# Redesigning a nanobody against CheA

The target is the HPt domain of the chemotaxis protein CheA from Rhizobium meliloti.

Target sequence: MDMNEIKEIFFQECEEQLAELESGLLKLNDGDRDPETVNAVFRAVHSIKGGAGAFGLDDLVSFAHVFETTLDCVRSNRLEPNQDVLKVMLRSADVLADLTNAA

Starting nanobody, numbered sequentially along the chain: QLQLVESGGGLVQAGGSMRLSCAASGTFDIGSMGWHRQAPGKQRELVAKIFGENTYYDDSVKGRFTISRDNTKNTVYLQMNSLKVEDTAVYYCAARPPKDTFNLYWGQGTQVTVSS

Modelled complex:
Amino acid sequence: MDMNEIKEIFFQECEEQLAELESGLLKLNDGDRDPETVNAVFRAVHSIKGGAGAFGLDDLVSFAHVFETTLDCVRSNRLEPNQDVLKVMLRSADVLADLTNAA
Amino acid sequence: QLQLVESGGGLVQAGGSMRLSCAASGTFDIGSMGWHRQAPGKQRELVAKIFGENTYYDDSVKGRFTISRDNTKNTVYLQMNSLKVEDTAVYYCAARPPKDTFNLYWGQGTQVTVSS
């Protein structure tokens, strides 16, 4: 498998993870409090961060890390995913998508 | 190329109603769709978003605006009721196709003006 094929696989996975991220955030906004919903959102960001690191995409890694840390606070019940938090997270998902596209 | 075409904007008196439409064209299915608005001198803000059966509304429009989607036509609607002067803005349709989730595609915008 050459580097172009590996990179294509990374971006395909990122597309799937961004869709999972946005879907999960909207579920939380609709009142879903299943711990698996938050875990899925966290895993989506974590996967993007990990792949970005493998390709040296430093800006993406840095942003994804902050997003992941915030999601860990939600996952551990240190931050309530209220309307204000979810609004910021939806904006953050758009930033993550933009950084991924620029890479 | 995905193209988004908004329609339905115009002038309306406060307390009135208006329905915006956004039709997506091209060869791609649409993942998430939404509406943003930009008032004069303000930053563009997310108003409403729909992905699958789940929705988001900004607090300023909750209970007054309804987003809906016709997947058979790749069209999203924003029904706006009880309009206020503060709702005056250019409204932009936005979409994120499932096979191009890195790009948020924007329409050209449609002016909504609410007069008192």

All structures and binding effects described here are computed rather than measured.

## 1. N54Y

Compared with the starting design, N54Y in CDR2 is predicted to preserve affinity for the target. The nanobody's Asn54 lies against target Leu26, Lys27 and Asp30, and hydrogen-bonds to Asp30. Tyrosine touches the same residues but loses that bond, as does the backbone of neighbouring Thr55. New contacts elsewhere, including a hydrogen bond from nanobody Asp59 to target Gln83, may compensate. The starting sequence remains the working design.

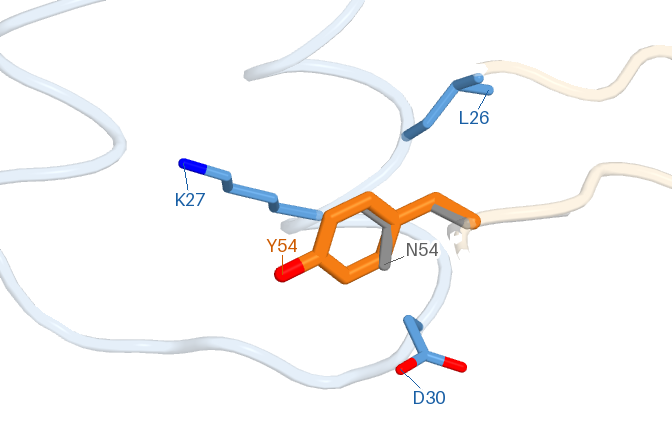
N54Y beside target Leu26, Lys27 and Asp30, with the old side chain in gray, the new one in orange and target residues in blue. Here and below, any dashes link polar atoms that lie close in one sampled model; only those that persist from model to model count as bonds in the text.

## 2. K99G

For the K99G variant, binding is predicted to be worse. Lys99 in CDR3 only grazes target Glu15, yet with glycine there the nanobody cannot be placed reliably. So light a contact hardly explains the result, though glycine may loosen the loop, and a positive charge may be useful near this acidic surface. Lys99 stays.

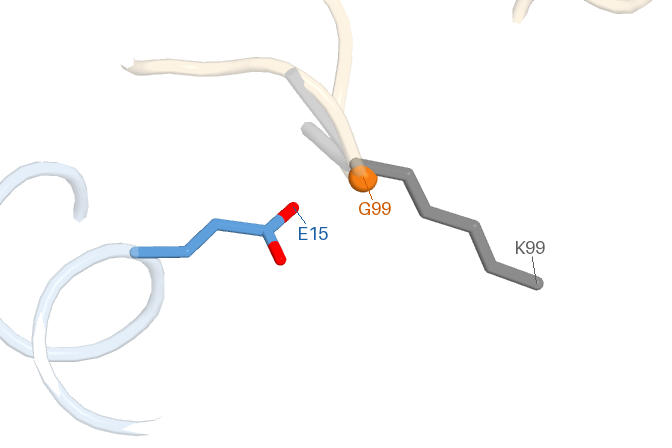
K99G with target Glu15.

## 3. T101M

If T101M is made, binding to the target is likely to be better. Thr101 in CDR3 hydrogen-bonds to the backbone of target Glu15. Methionine gives up that bond and rests against target Ala19, while the adjacent nanobody Phe102 gains contact with target Ala97. A longer, nonpolar side chain seems to suit this helix surface better than a short polar one. T101M joins the working design.

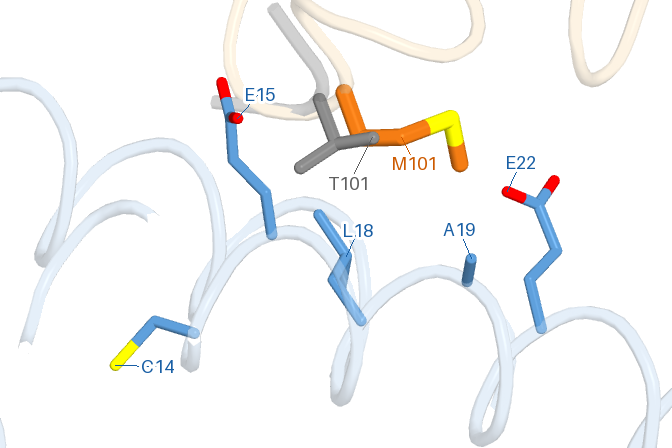
T101M with target Cys14, Glu15, Leu18, Ala19 and Glu22.

## 4. D29S

According to the model, D29S likely has little effect on binding. Neither aspartate nor serine at this CDR1 position keeps in touch with the target. Contacts shift in CDR2 instead: Tyr56 gains target Asn29 and a hydrogen bond to Gln83, while Asn54 and Thr55 lose some of their hold. The replacement is not kept.

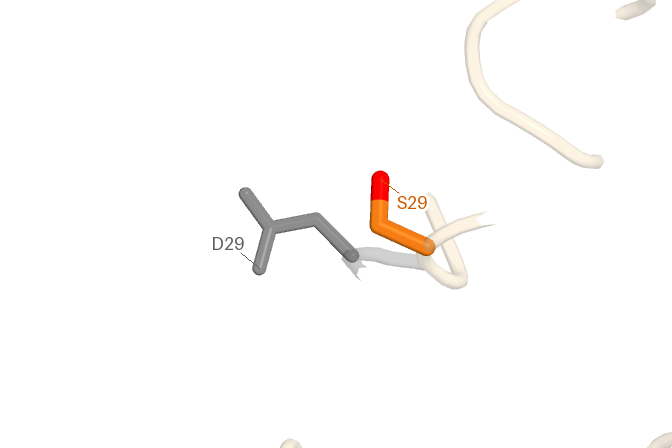
D29S, with no target residue near enough to be drawn.

## 5. Y56H

Compared with the working design, Y56H is predicted to reduce affinity sharply. Tyr56 in CDR2 sits against target Lys87 and Leu90, and the histidine variant yields no dependable bound structure. Histidine is smaller and more polar, so it probably makes a poorer cover for the leucine and the hydrocarbon stem of the lysine. Tyr56 is retained.

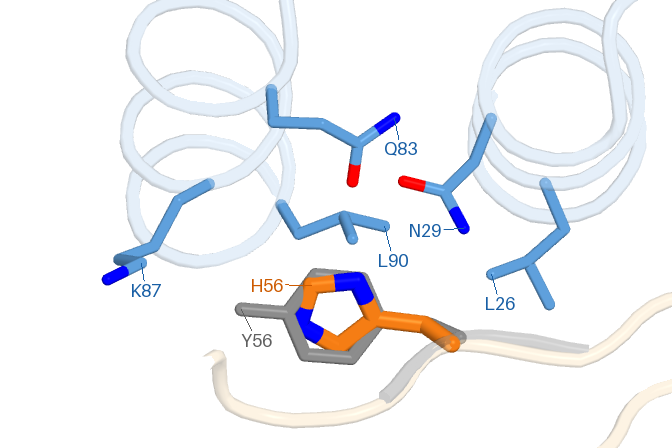
Y56H with target Leu26, Asn29, Gln83, Lys87 and Leu90.

## 6. Y56A and Y57M

For the variant combining Y56A and Y57M, modelled binding is worse. Ala56 touches target Asn29 in place of Lys87 and Leu90. Met57 only brushes target Asn29 and Gln83, without the backbone hydrogen bond that Tyr57 makes to Gln83.

Nanobody Asn54 also lets go of target Lys27 and Asp30, and a new salt bridge from nanobody Arg96 to target Asp98 apparently cannot make up the difference. Either replacement could be responsible, and neither is kept.

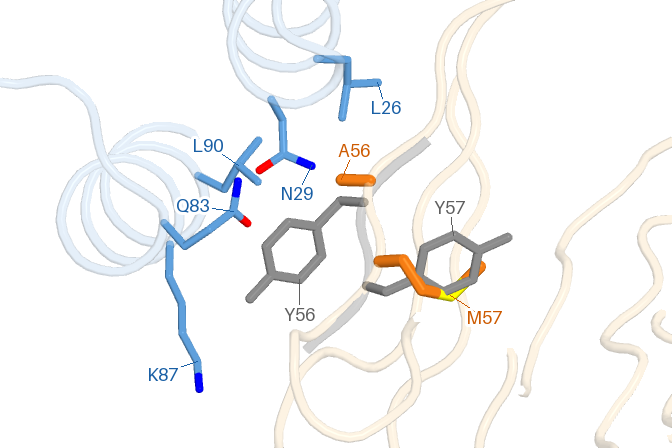
Y56A and Y57M with target Leu26, Asn29, Gln83, Lys87 and Leu90.

## 7. P98K and F102Y

If P98K and F102Y are made together in CDR3, binding is expected to be better. Pro98 has no lasting target contact, whereas Lys98 just reaches target Glu15. Tyr102 keeps the phenylalanine's contacts with target Glu15, Ala97, Thr100 and Asn101, but loses Cys14 and Leu18.

Nanobody Asp100 also no longer sits close to the like-charged target Glu15. Less repulsion, along with an added positive charge, could explain the gain, although neither replacement can be credited alone. Both enter the working design.

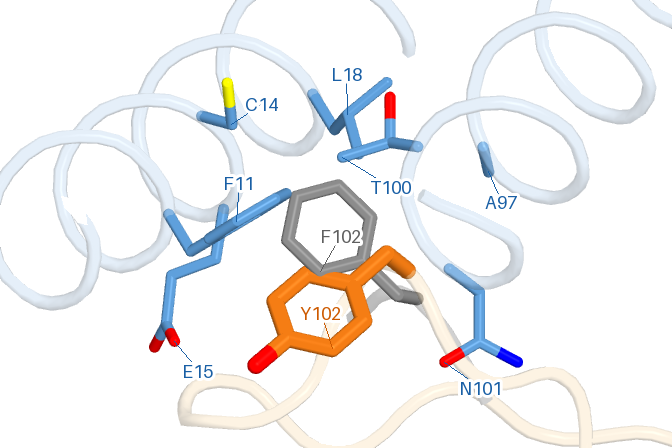
F102Y with target Phe11, Cys14, Glu15, Leu18, Ala97, Thr100 and Asn101.

## 8. F51Y and M101L

From what the model says, F51Y with M101L likely diminishes binding a great deal. In the working design, Phe51 in CDR2 covers target Ala19, Glu22 and Ser23, while Met101 lies against target Glu15 and Ala19. The variant has no trustworthy placement, so its contacts are unknown. The added hydroxyl may crowd the helix, or branched leucine may fit less well than flexible methionine. Both replacements are dropped.

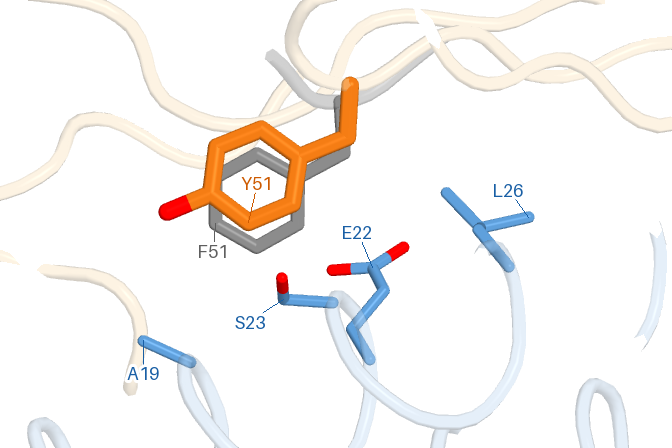
F51Y with target Ala19, Glu22, Ser23 and Leu26.

## 9. F51L and R96Y

Relative to the working design, F51L with R96Y is predicted to reduce affinity greatly. The pair removes both the ring over target Ala19, Glu22 and Ser23 and the CDR3 charge that forms a salt bridge with target Asp94. No convincing complex emerges. Either loss could matter, but their shares cannot be separated, and the working design is unchanged.

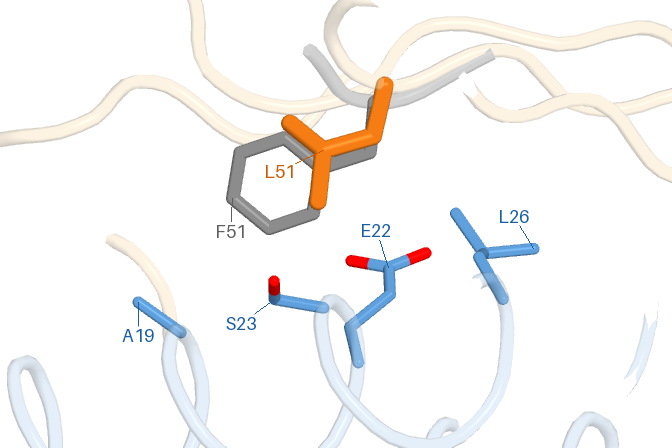
F51L with target Ala19, Glu22, Ser23 and Leu26.

## 10. F51S

For the F51S variant, the interface is computed to bind worse. Where phenylalanine spans target Ala19, Glu22 and Ser23, serine makes only glancing contact with Glu22 and Leu26. Nanobody Asn54 loses target Asp30 as well, though Tyr102 gains target Cys14 and hydrogen bonds to the backbone of Phe11 and Gln12. This single replacement suggests that the large ring itself contributes, and Phe51 stays.

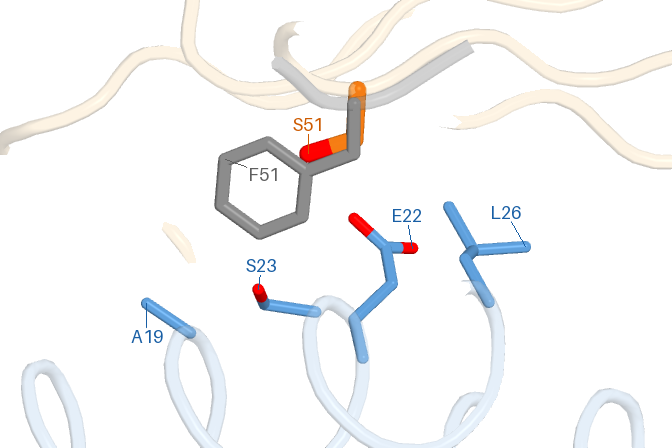
F51S with target Ala19, Glu22, Ser23 and Leu26.

## 11. Y56Q

If Y56Q is made, binding is expected to be much poorer. Tyr56 in the working design leans on target Leu90, and with glutamine the nanobody's position becomes uncertain. As with histidine, a polar side chain seems a poor substitute for the broad tyrosine ring beside a leucine. Size alone may not explain it, since the alanine-containing variant suffers less. Y56Q is discarded.

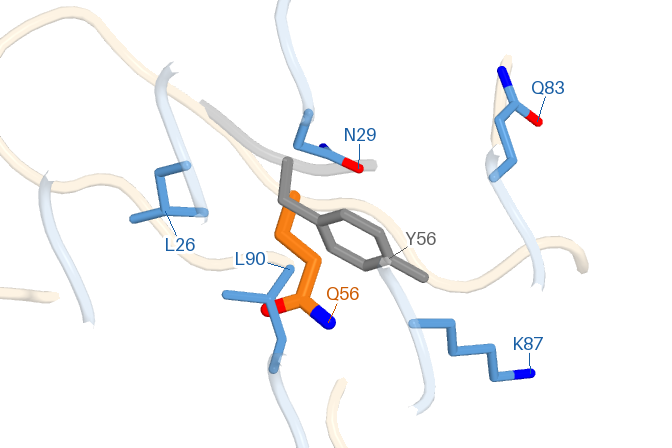
Y56Q with target Leu26, Asn29, Gln83, Lys87 and Leu90.

## 12. I50Y

The model indicates that I50Y likely diminishes binding. Both isoleucine and tyrosine at this CDR2 position only skim target Leu26, so direct contact does not explain the drop. The bulkier ring may disturb the loops: nanobody Asn54 stops resting on target Asp30, and Met101 leaves target Ala19, even as CDR3 gains hydrogen bonds. Ile50 remains.

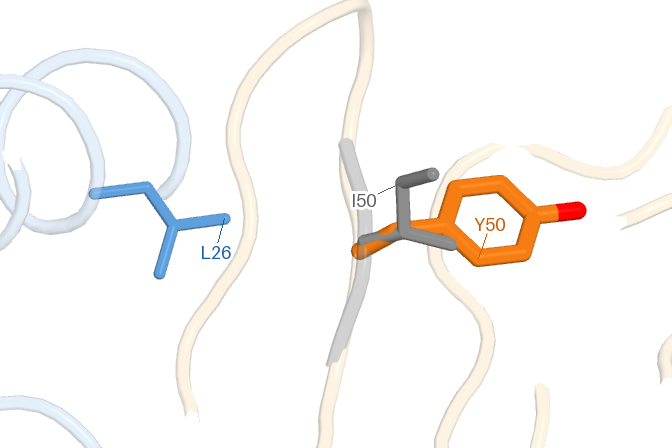
I50Y with target Leu26.

## 13. K49G and T55F

Compared with the working design, K49G with T55F is predicted to cause a large loss of affinity. Lys49 in CDR2 forms salt bridges with target Glu22 and Asp94, while the backbone of Thr55 hydrogen-bonds to target Asn29 and Asp30. The variant cannot be positioned with confidence. Removing the charge between those acidic residues is a plausible cause, but a bulky Phe55 could also displace the backbone. Neither replacement is carried forward.

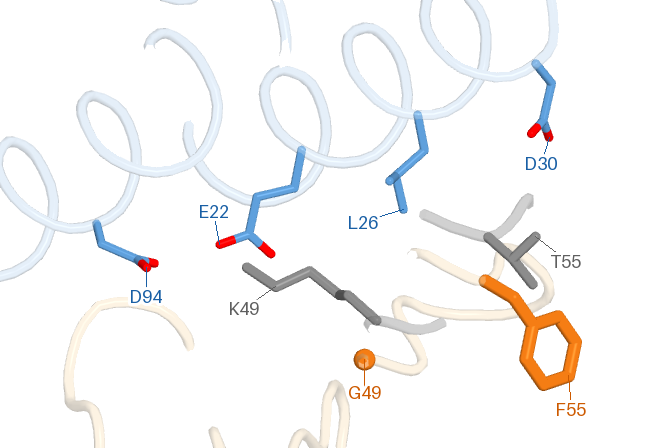
T55F and K49G with target Glu22, Leu26, Asp30 and Asp94.

## 14. G52R

For the G52R variant, predicted binding is far better. Gly52 in CDR2 has no side chain and no persistent target contact. Arginine forms a salt bridge with target Glu20, and both lies against and hydrogen-bonds to Ser23. Its length and positive charge appear to extend the interface to another acidic residue while leaving the neighbouring Phe51 in place. G52R joins the working design.

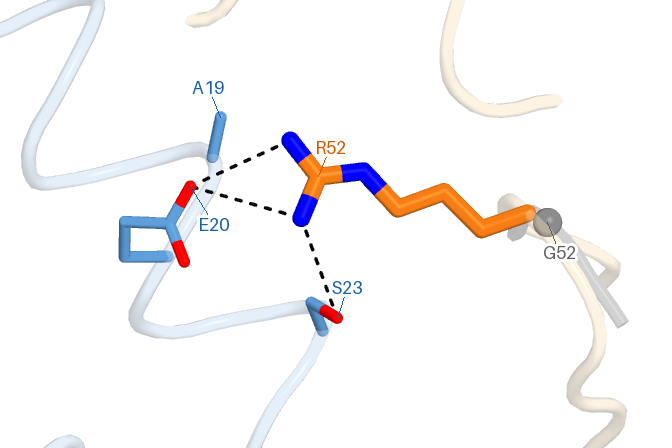
G52R with target Ala19, Glu20 and Ser23.

## The resulting design

The best design overall carries G52R, P98K, T101M and F102Y. It is predicted to bind far better than the starting nanobody, and its interface is modelled with confidence.

Final sequence: QLQLVESGGGLVQAGGSMRLSCAASGTFDIGSMGWHRQAPGKQRELVAKIFRENTYYDDSVKGRFTISRDNTKNTVYLQMNSLKVEDTAVYYCAARPKKDMYNLYWGQGTQVTVSS

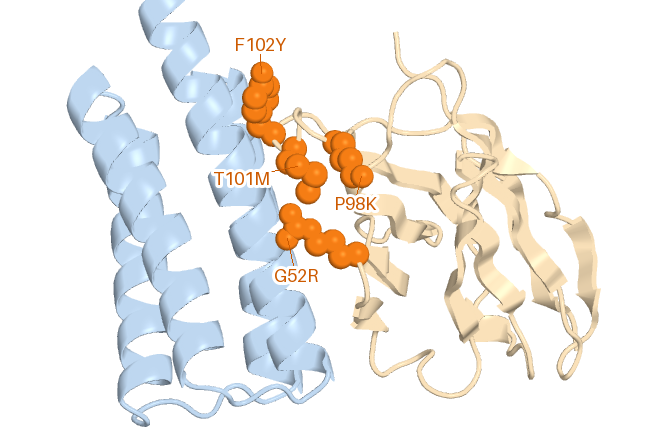
The whole final complex, with the target in pale blue, the nanobody in pale orange and side chains that differ from the start as orange spheres.

## What this target wants from a binder

The predictions favor positive side chains facing the target's acidic helices. Nanobody Arg52, paired with target Glu20, is the clearest case. Lys49 bridges target Glu22 and Asp94, and Arg96 also pairs with Asp94, although each is replaced only alongside another change.

They also favor large side chains that cover the helix surfaces: phenylalanine at nanobody position 51 over target Ala19, Glu22 and Ser23, tyrosine at 56 against Leu90, and methionine at 101 beside Ala19. Nanobody Lys98 and Tyr102, both near target Glu15, are supported as a pair.

Tyrosine at nanobody position 54 and serine at 29 make little predicted difference. The replacements to avoid are histidine or glutamine at 56, serine at 51, tyrosine at 50 and glycine at 99, along with the tested pairs that alter Phe51, Tyr56 or the existing salt bridges.